# Mutational analysis of a nanobody designed against a twin-arginine translocation pathway signal protein

The target was a twin-arginine translocation pathway signal protein from Mycobacteriales, or possibly one domain of it.

Target sequence: MAAAGTAYATVYRDDVATSAESAHDVVAAADDGTVALLSYSPKSLDADLAKGQSHLTGQFLTYYKEFTTKVVKPAATENNVETKAQVIRSAVSRLSADDAQVLSFVNQSTTSKTKPEPELTSSSVKISLQRVNGEWLISSFDPV

Starting nanobody, numbered sequentially along the chain: EVQLVESGGGLVQAGGSLRLSCVASGITLNASGAAWYRQPPGNERDWVATIFLLEAFYADSVKGRFTVSRDNAKNTLYLQMNSLEPEDTATYYCWDGFNKIWGQGTLVTVSS

This is the structural model for those sequences.
Amino acid sequence: MAAAGTAYATVYRDDVATSAESAHDVVAAADDGTVALLSYSPKSLDADLAKGQSHLTGQFLTYYKEFTTKVVKPAATENNVETKAQVIRSAVSRLSADDAQVLSFVNQSTTSKTKPEPELTSSSVKISLQRVNGEWLISSFDPV
Amino acid sequence: EVQLVESGGGLVQAGGSLRLSCVASGITLNASGAAWYRQPPGNERDWVATIFLLEAFYADSVKGRFTVSRDNAKNTLYLQMNSLEPEDTATYYCWDGFNKIWGQGTLVTVSS
């Protein structure tokens, strides 16, 4: 009885702690990355876009760099676009050793030269993450 | 089989409107790559509009006249084109930049 209970508690605790710790890390990476990707302002645009890049991996990182340089940076600068995001709720929908998915509900507030009053939008997104050198990085960002 | 299929093109008089659709099959349209391009007769393919992440971006030549949108339930990207001019005449293409896939194109002709 005691030996079996000890073995169960040890194995169960390790599995739960590992899974719970991984789930916390994944959610934090997804939340921080989502806010970084969807938040920028003209006065700190280069830093904001670099912060977004730091959360990304794979083909998504490559596309993000190209599109932000060619389109987002000129548009945000010319139209004085400022946008801020807040993750309202998120949950892990898939978790493995090196891959994860998070479902997030996100609010975003945007202003620009022609629309100085904040416009609030809400979206549901599926965020895919890969573990790269011990870090969870975003590999895709898909509205649901 | 993975493909993007555009529809909604046609002949319209200047000042008119059209709505283009791009339906994806075999893949989910990715927010990071969902875009519209156009190729005027005898010219190169030009960028028109993109939904990047959760925001829409437009070429200067169409800003205020065109609206890009997405219906995720239908896996469809739309381009609403208002106040059309003869210079908008082109074959319009859907592009998924993440998967690097082009659609077949749909012809829009705007007459005087």

All structures and binding outcomes described here are computational estimates, and none has been measured.

(1) The mutation F52E, in CDR2 of the nanobody, was computed to be strongly unfavorable. The original phenylalanine lay against a helical, largely hydrophobic patch formed by target residues Y63, Y64, F67, T68 and V72. With glutamate in its place, no reliable binding arrangement was predicted. Removing the ring and bringing a charge to this surface probably both carried a cost. The starting design remained the current lead.

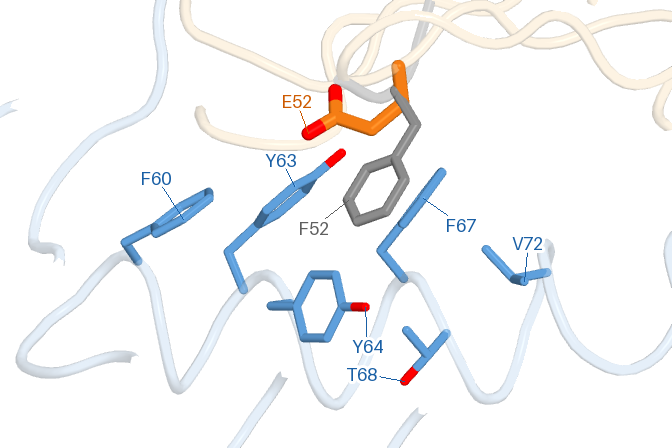
F52E beside target residues Y63, Y64, F67, T68 and V72, with the old side chain in gray, the new one in orange and the target's residues in blue. In every panel, a dashed line is a polar contact in that particular model; the description keeps to bonds found in a majority of the models.

(2) The CDR1 pair N30S/A31G was computed to be favorable. Nanobody N30 had formed a hydrogen bond with target D142, and A31 had rested on the neighboring P143, both on a strand. In the variant, S30 only grazed D142, while the backbone of G31 hydrogen-bonded to it. Elsewhere, nanobody E55 lost a hydrogen bond to target T83. Smaller residues may have let the loop settle closer to the strand, although the two contributions could not be separated. This variant became the current lead.

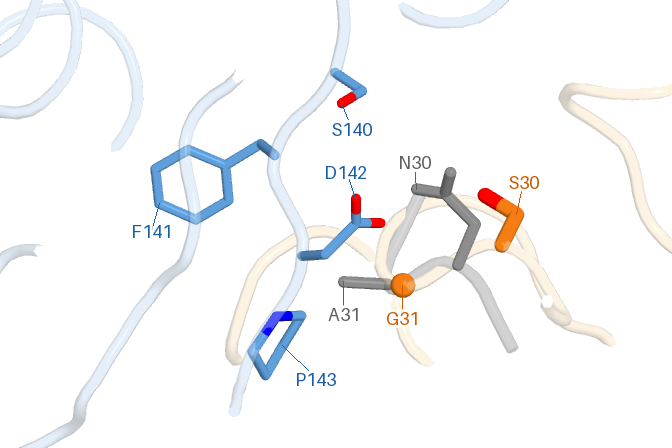
N30S/A31G near target residues S140, F141, D142 and P143.

(3) Combining G33Y in CDR1 with L53I in CDR2 gave a variant computed to be unfavorable. Where glycine had only brushed target Y63, the tyrosine lay against F60 and Y63 and hydrogen-bonded to the backbone of F60. The isoleucine kept the leucine's hydrophobic contacts with target L37, L38, F60 and F141 and added Y64. However, the backbone bond from nanobody G31 to target D142 disappeared. The added bulk may have displaced CDR1, but neither mutation could be blamed individually, and both were discarded.

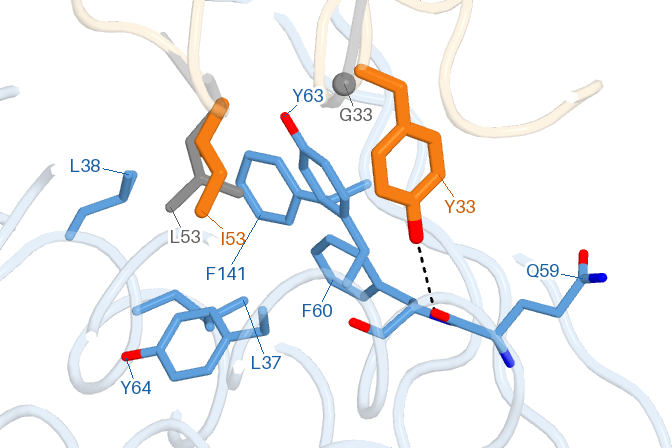
G33Y/L53I with target residues L37, L38, F60, Y63, Y64 and F141.

(4) For E55T/F98W, the computed effect was favorable. In the current lead, E55 of CDR2 had only a marginal contact with target Y40, whereas the shorter, neutral threonine hydrogen-bonded to Q108 on a target strand. In CDR3, phenylalanine had covered target Q59 and F60, and the larger tryptophan ring extended along the same helix to Y63. Nanobody T50 also gained a contact with target V71.

These gains apparently outweighed the loss of the G31 backbone bond to target D142 and of the contacts between nanobody F57 and target F67 and V71. The current lead now carried N30S/A31G/E55T/F98W.

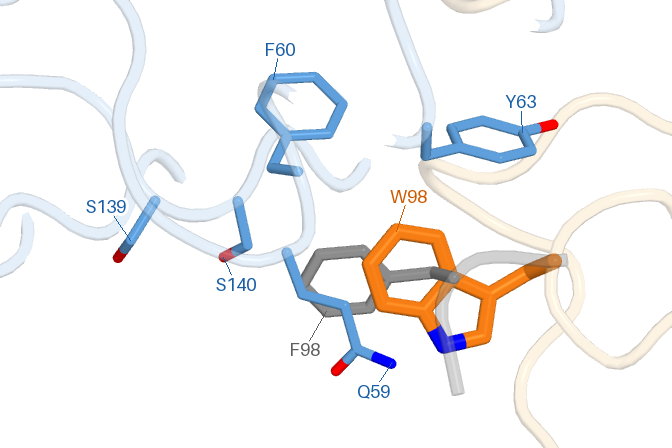
F98W beside target residues Q59, F60 and Y63.

(5) The adjacent CDR2 mutations F52I/L53I were computed to be highly unfavorable. Nanobody F52 had occupied the patch between target Y63 and V72, with L53 against L38, F60 and F141, but the variant could not be placed on the target with any confidence. Both replacements were hydrophobic, so hydrophobicity alone was evidently insufficient. Since L53I had been compatible with a defined complex in variant 3, the loss of the ring at position 52 was the likelier cause. The current lead was retained.

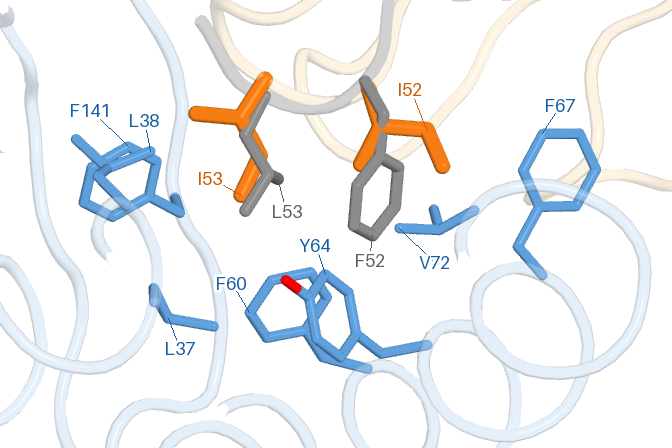
F52I/L53I with target residues L37, L38, F60, Y64, F67, V72 and F141.

(6) G31V/F52V was computed to be unfavorable by a large margin. In CDR1, valine made fuller contact with target F141, D142 and P143 than glycine had, and framework N72 of the nanobody also settled against P143. At position 52, however, valine reached only target F67 and V72, leaving Y63, Y64 and T68 without their partner. Nanobody K63 also approached the similarly charged target K113. The result was consistent with a need for a broad ring at position 52, though the valine at 31 may have contributed. Neither mutation was kept.

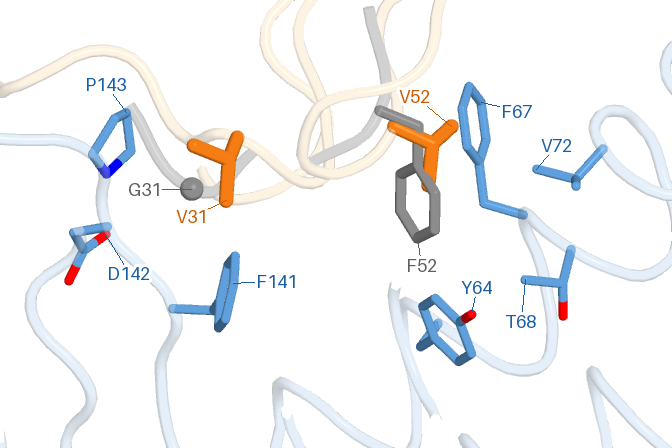
G31V/F52V with target residues Y64, F67, T68, V72, F141, D142 and P143.

(7) Introducing T55E/W98K had an unfavorable computed effect. The threonine's hydrogen bond to target Q108 gave way to glancing glutamate contacts with Y40, T83, Q108 and T110. The lysine merely skimmed target Q59, S139 and S140, abandoning the aromatic F60 and Y63 that tryptophan had covered. The contact with target V71 passed from nanobody T50 to F57. Two flexible, charged side chains had thus replaced well-seated neutral ones, and either could have accounted for the decline. The current lead was unchanged.

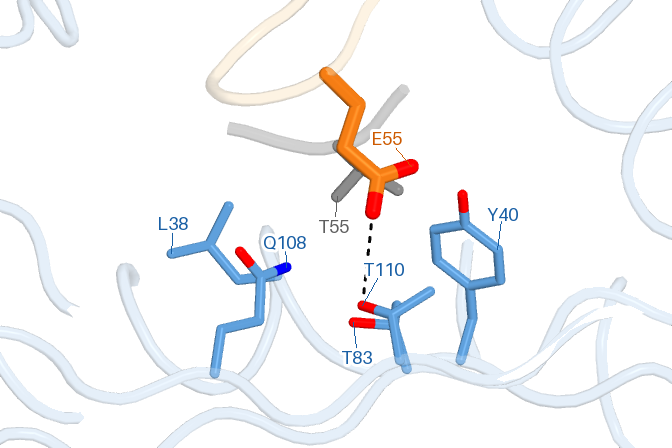
T55E near target residues Y40, T83, Q108 and T110.

(8) The double reversion G31A/W98F was computed to be unfavorable. Alanine again rested on target P143, which glycine approached only loosely, and phenylalanine reached the same target residues as tryptophan, namely Q59, F60 and Y63. The only contact lost was that between nanobody T50 and target V71, so the contacts explained little. The smaller ring may have covered the helix less completely, or the added methyl group may have constrained CDR1. G31 and W98 were retained.

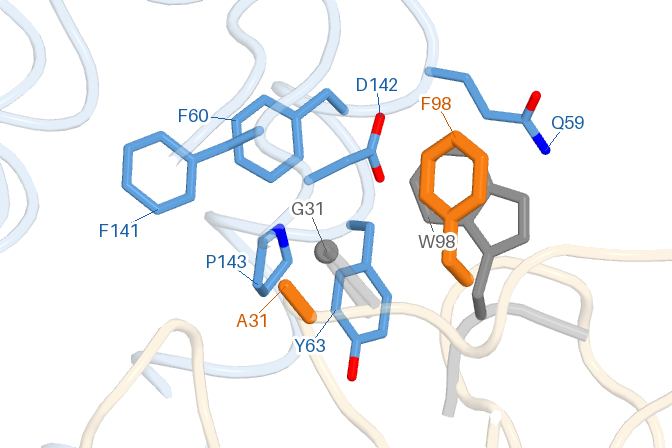
G31A/W98F with target residues Q59, F60, Y63, F141, D142 and P143.

(9) S32F/T50Y, which placed aromatic residues in CDR1 and CDR2, was computed to be unfavorable. Serine had scarcely reached target Y63, whereas phenylalanine lay against F60, Y63 and S140. Tyrosine contacted target F67 and V71, just as threonine had. Nanobody N72 gained a contact with target P143, but the backbone of nanobody G33 lost its hydrogen bond to target Y63. The larger side chains may have disturbed this close backbone approach, and the pair was not carried forward.

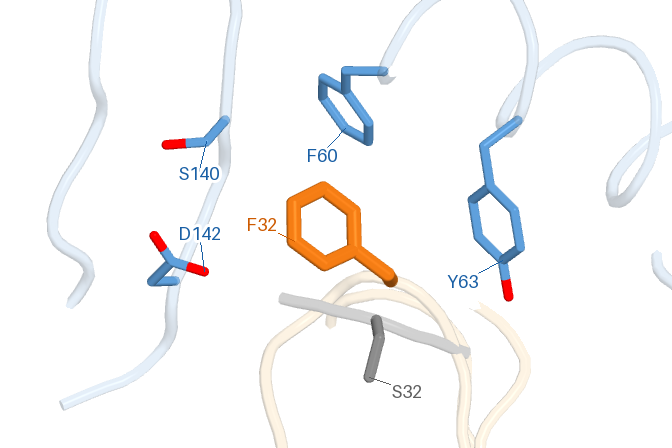
S32F beside target residues F60, Y63 and S140.

(10) On its own, T55E was computed to be unfavorable. Glutamate hydrogen-bonded to target Y40 in place of the threonine's partner, Q108, and the surrounding interface shifted. Nanobody S32, L53 and F57 gained contacts with target F60, Y64 and F67, respectively. Meanwhile, nanobody G33 lost its bond to target Y63, N72 its bond to the P143 backbone, and T50 its contact with V71.

This variant isolated the preference for threonine over glutamate, and it suggested that a short, neutral residue fitted beside Q108 with less disturbance to its neighbors. T55 stayed in the current lead.

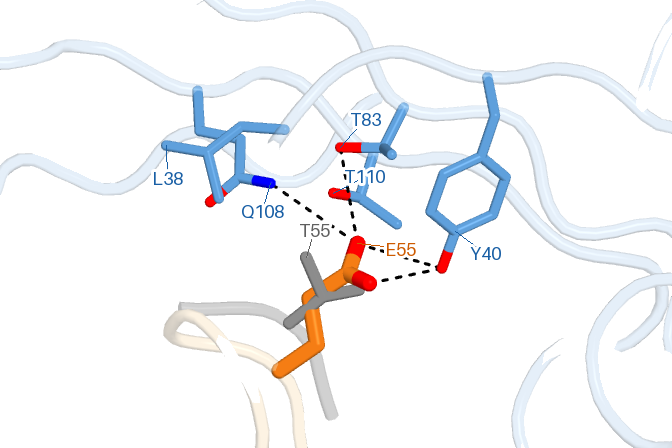
T55E with target residues L38, Y40, T83, Q108 and T110.

(11) The computed outcome of S30M/F57D was unfavorable. In the current lead, S30 hydrogen-bonded to the backbone of target P143, an interaction that methionine replaced with no persistent contact. F57, in CDR2, had occupied a mostly nonpolar site formed by target Y40, V72, A75, A76 and V81. Aspartate kept only A75 and formed a hydrogen bond to N79. That bond probably did not repay the lost hydrophobic burial, although the change at position 30 may have shared the cost. Both mutations were dropped.

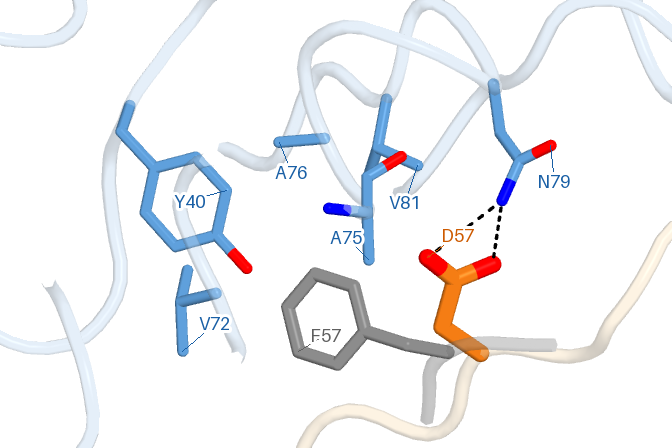
F57D among target residues Y40, V72, A75, A76, N79 and V81.

(12) S32I/F57L was computed to be essentially neutral. Isoleucine extended the slight contact of serine with target Y63 into packing against F60 and Y63, while leucine retained only V72 and V81 from the phenylalanine's site. Nanobody W98 gained a backbone hydrogen bond to target Q59, but both it and F52 lost contact with target Y63. Nanobody T50 left target V71, and K63 drew near the like charge of target K113. Gains and losses may have cancelled, with leucine preserving some of the hydrophobic character that aspartate had lacked. The current lead was not replaced.

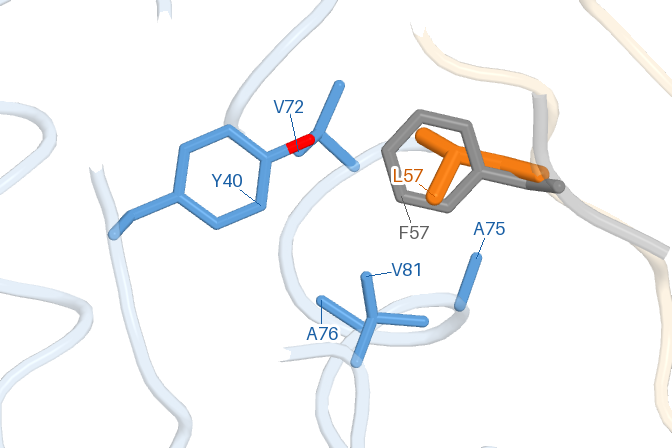
F57L among target residues Y40, V72, A75, A76 and V81.

(13) The single CDR1 mutation G33Q was computed to be strongly unfavorable. Glutamine preserved the glycine's backbone hydrogen bond to target Y63, added another hydrogen bond to that residue, and lay against Y63 and F67. Only the contact between nanobody T50 and target V71 was lost, so the contacts did not account for so large a decline. Together with the variant containing G33Y, the result suggested that this position had little room for a side chain or depended on the backbone freedom of glycine. G33 was kept.

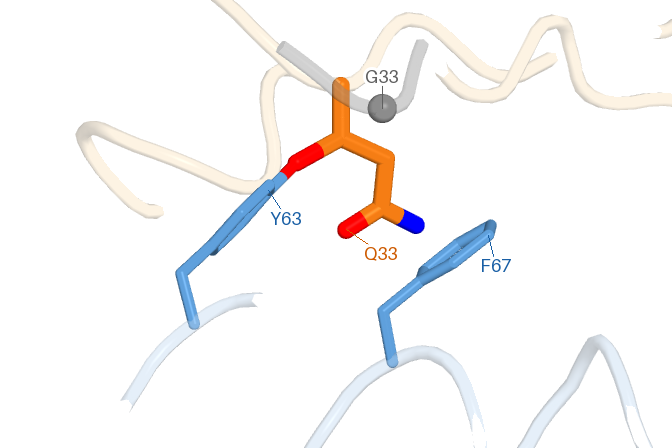
G33Q beside target residues Y63 and F67.

(14) In CDR2, T50D/Y58N was computed to be unfavorable. Threonine had contacted target F67 and V71, but aspartate retained only F67 and placed a charge against its ring. Tyrosine had lightly touched target N79, whereas asparagine made no lasting contact. A new contact between nanobody S32 and target Y63 did not compensate. The cost of stripping water from a carboxylate at a hydrophobic surface was a plausible explanation, though it was not tested separately. The current lead stood.

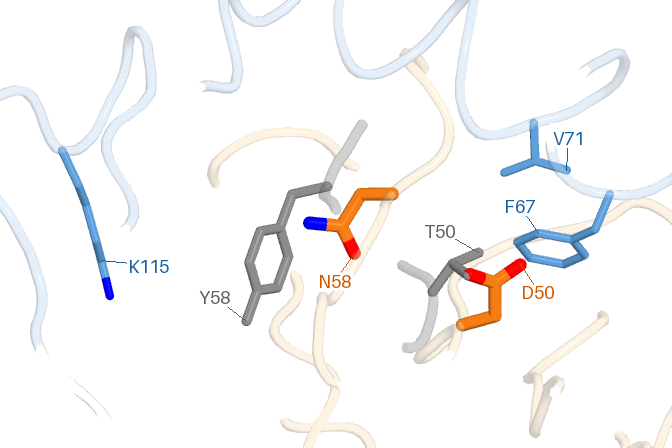
T50D/Y58N with target residues F67, V71 and K115.

(15) Pairing F52L with the CDR3 mutation G97S was computed to be unfavorable. Leucine maintained contact with target Y63 and F67 but gave up Y64, T68 and V72. Serine hydrogen-bonded to Y63 and lay against Y63 and F67, which glycine had only skirted. The decline was smaller than in the other variants lacking F52, perhaps because leucine better approximated the ring or because serine offset part of the loss. Neither mutation was adopted.

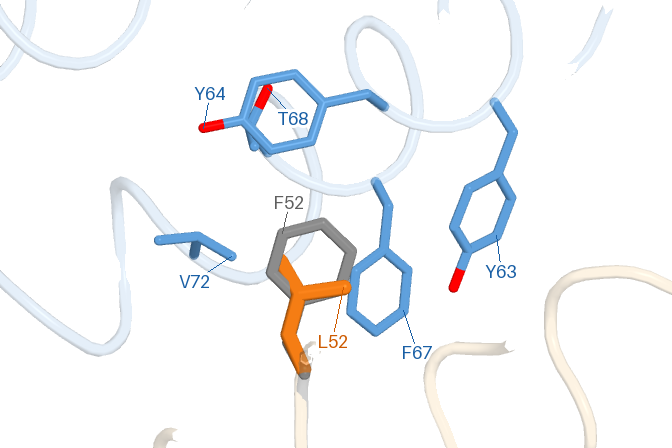
F52L beside target residues Y63, Y64, F67, T68 and V72.

(16) The computed effect of W98L alone was unfavorable. Leucine still met target Q59 and F60 but no longer reached Y63. Nanobody L53 exchanged its contact with target L38 for one with Y64, and T50 lost target V71. This comparison directly favored tryptophan over leucine, and it agreed with the lysine and phenylalanine variants in suggesting that a large, flat ring best covered this part of the helix. W98 remained in the current lead.

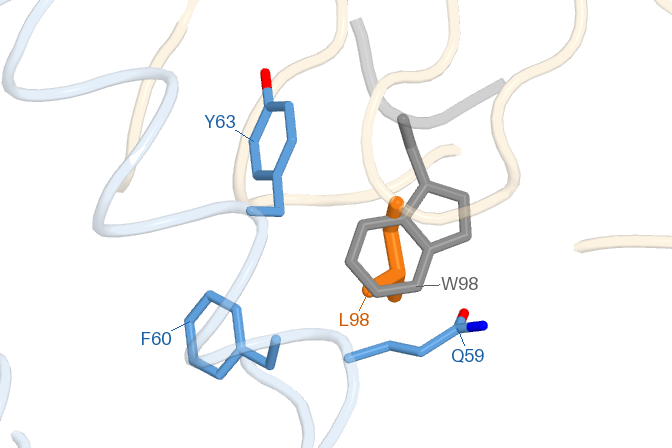
W98L beside target residues Q59, F60 and Y63.

(17) A56I, in CDR2, was computed to be favorable. Neither alanine nor isoleucine made a sustained contact with the target, so direct interactions did not explain the gain. The β-branched side chain may have steadied the loop between nanobody T55 and F57, both of which engaged the target, but this remained conjecture. The mutation was carried forward.

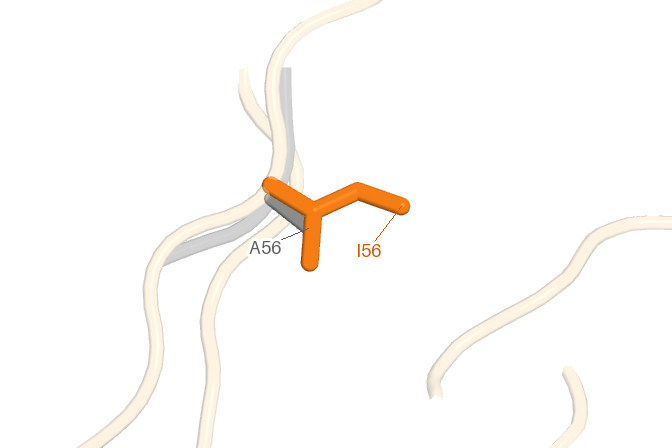
A56I, with no target residue close enough to be drawn.

The best design overall was therefore N30S/A31G/E55T/A56I/F98W. It was computed to be far more favorable than the starting nanobody, and its interface was predicted with confidence.

Final sequence: EVQLVESGGGLVQAGGSLRLSCVASGITLSGSGAAWYRQPPGNERDWVATIFLLTIFYADSVKGRFTVSRDNAKNTLYLQMNSLEPEDTATYYCWDGWNKIWGQGTLVTVSS

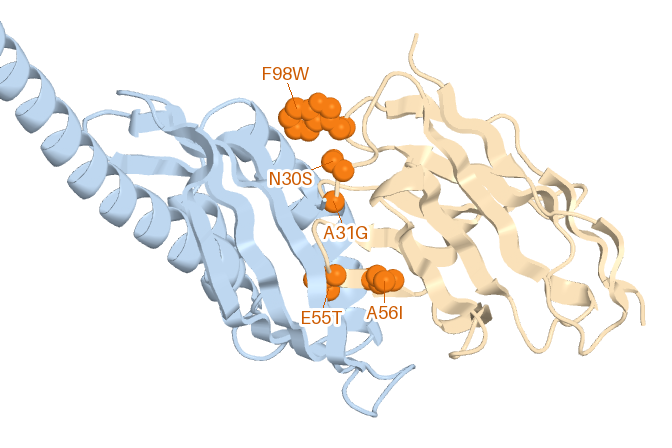
The final complex, with the target in pale blue, the nanobody in pale orange and the side chains that differ from the starting design as orange spheres.

Taken together, the predictions favored an interface carried by hydrophobic CDR2 residues and a large aromatic residue in CDR3. Nanobody F52 lay against target Y64, F67, T68 and V72 in the final model, and every variant that replaced it fared worse. Tryptophan was preferred at position 98, over target Q59, F60 and Y63. Nanobody L53 and L54 covered the nonpolar surface around target L38 and F141, although L54 was never varied. Position 57 appeared to suit a hydrophobic residue facing target V72 and V81, with phenylalanine retained and leucine tolerated in one pairing.

Around this core, the predictions favored a short, neutral hydrogen-bonding residue at nanobody position 55, opposite target Q108, along with threonine at 50 and isoleucine at 56. Small residues were preferred in CDR1, particularly glycine at 33. The final model also held a salt bridge between nanobody D60 and target K113, whose importance was not tested. The changes to avoid, on these predictions, were smaller side chains at 52 or 98, glutamate at 55, bulk at 33, and charges facing the hydrophobic helical surface, even where they created a new hydrogen bond.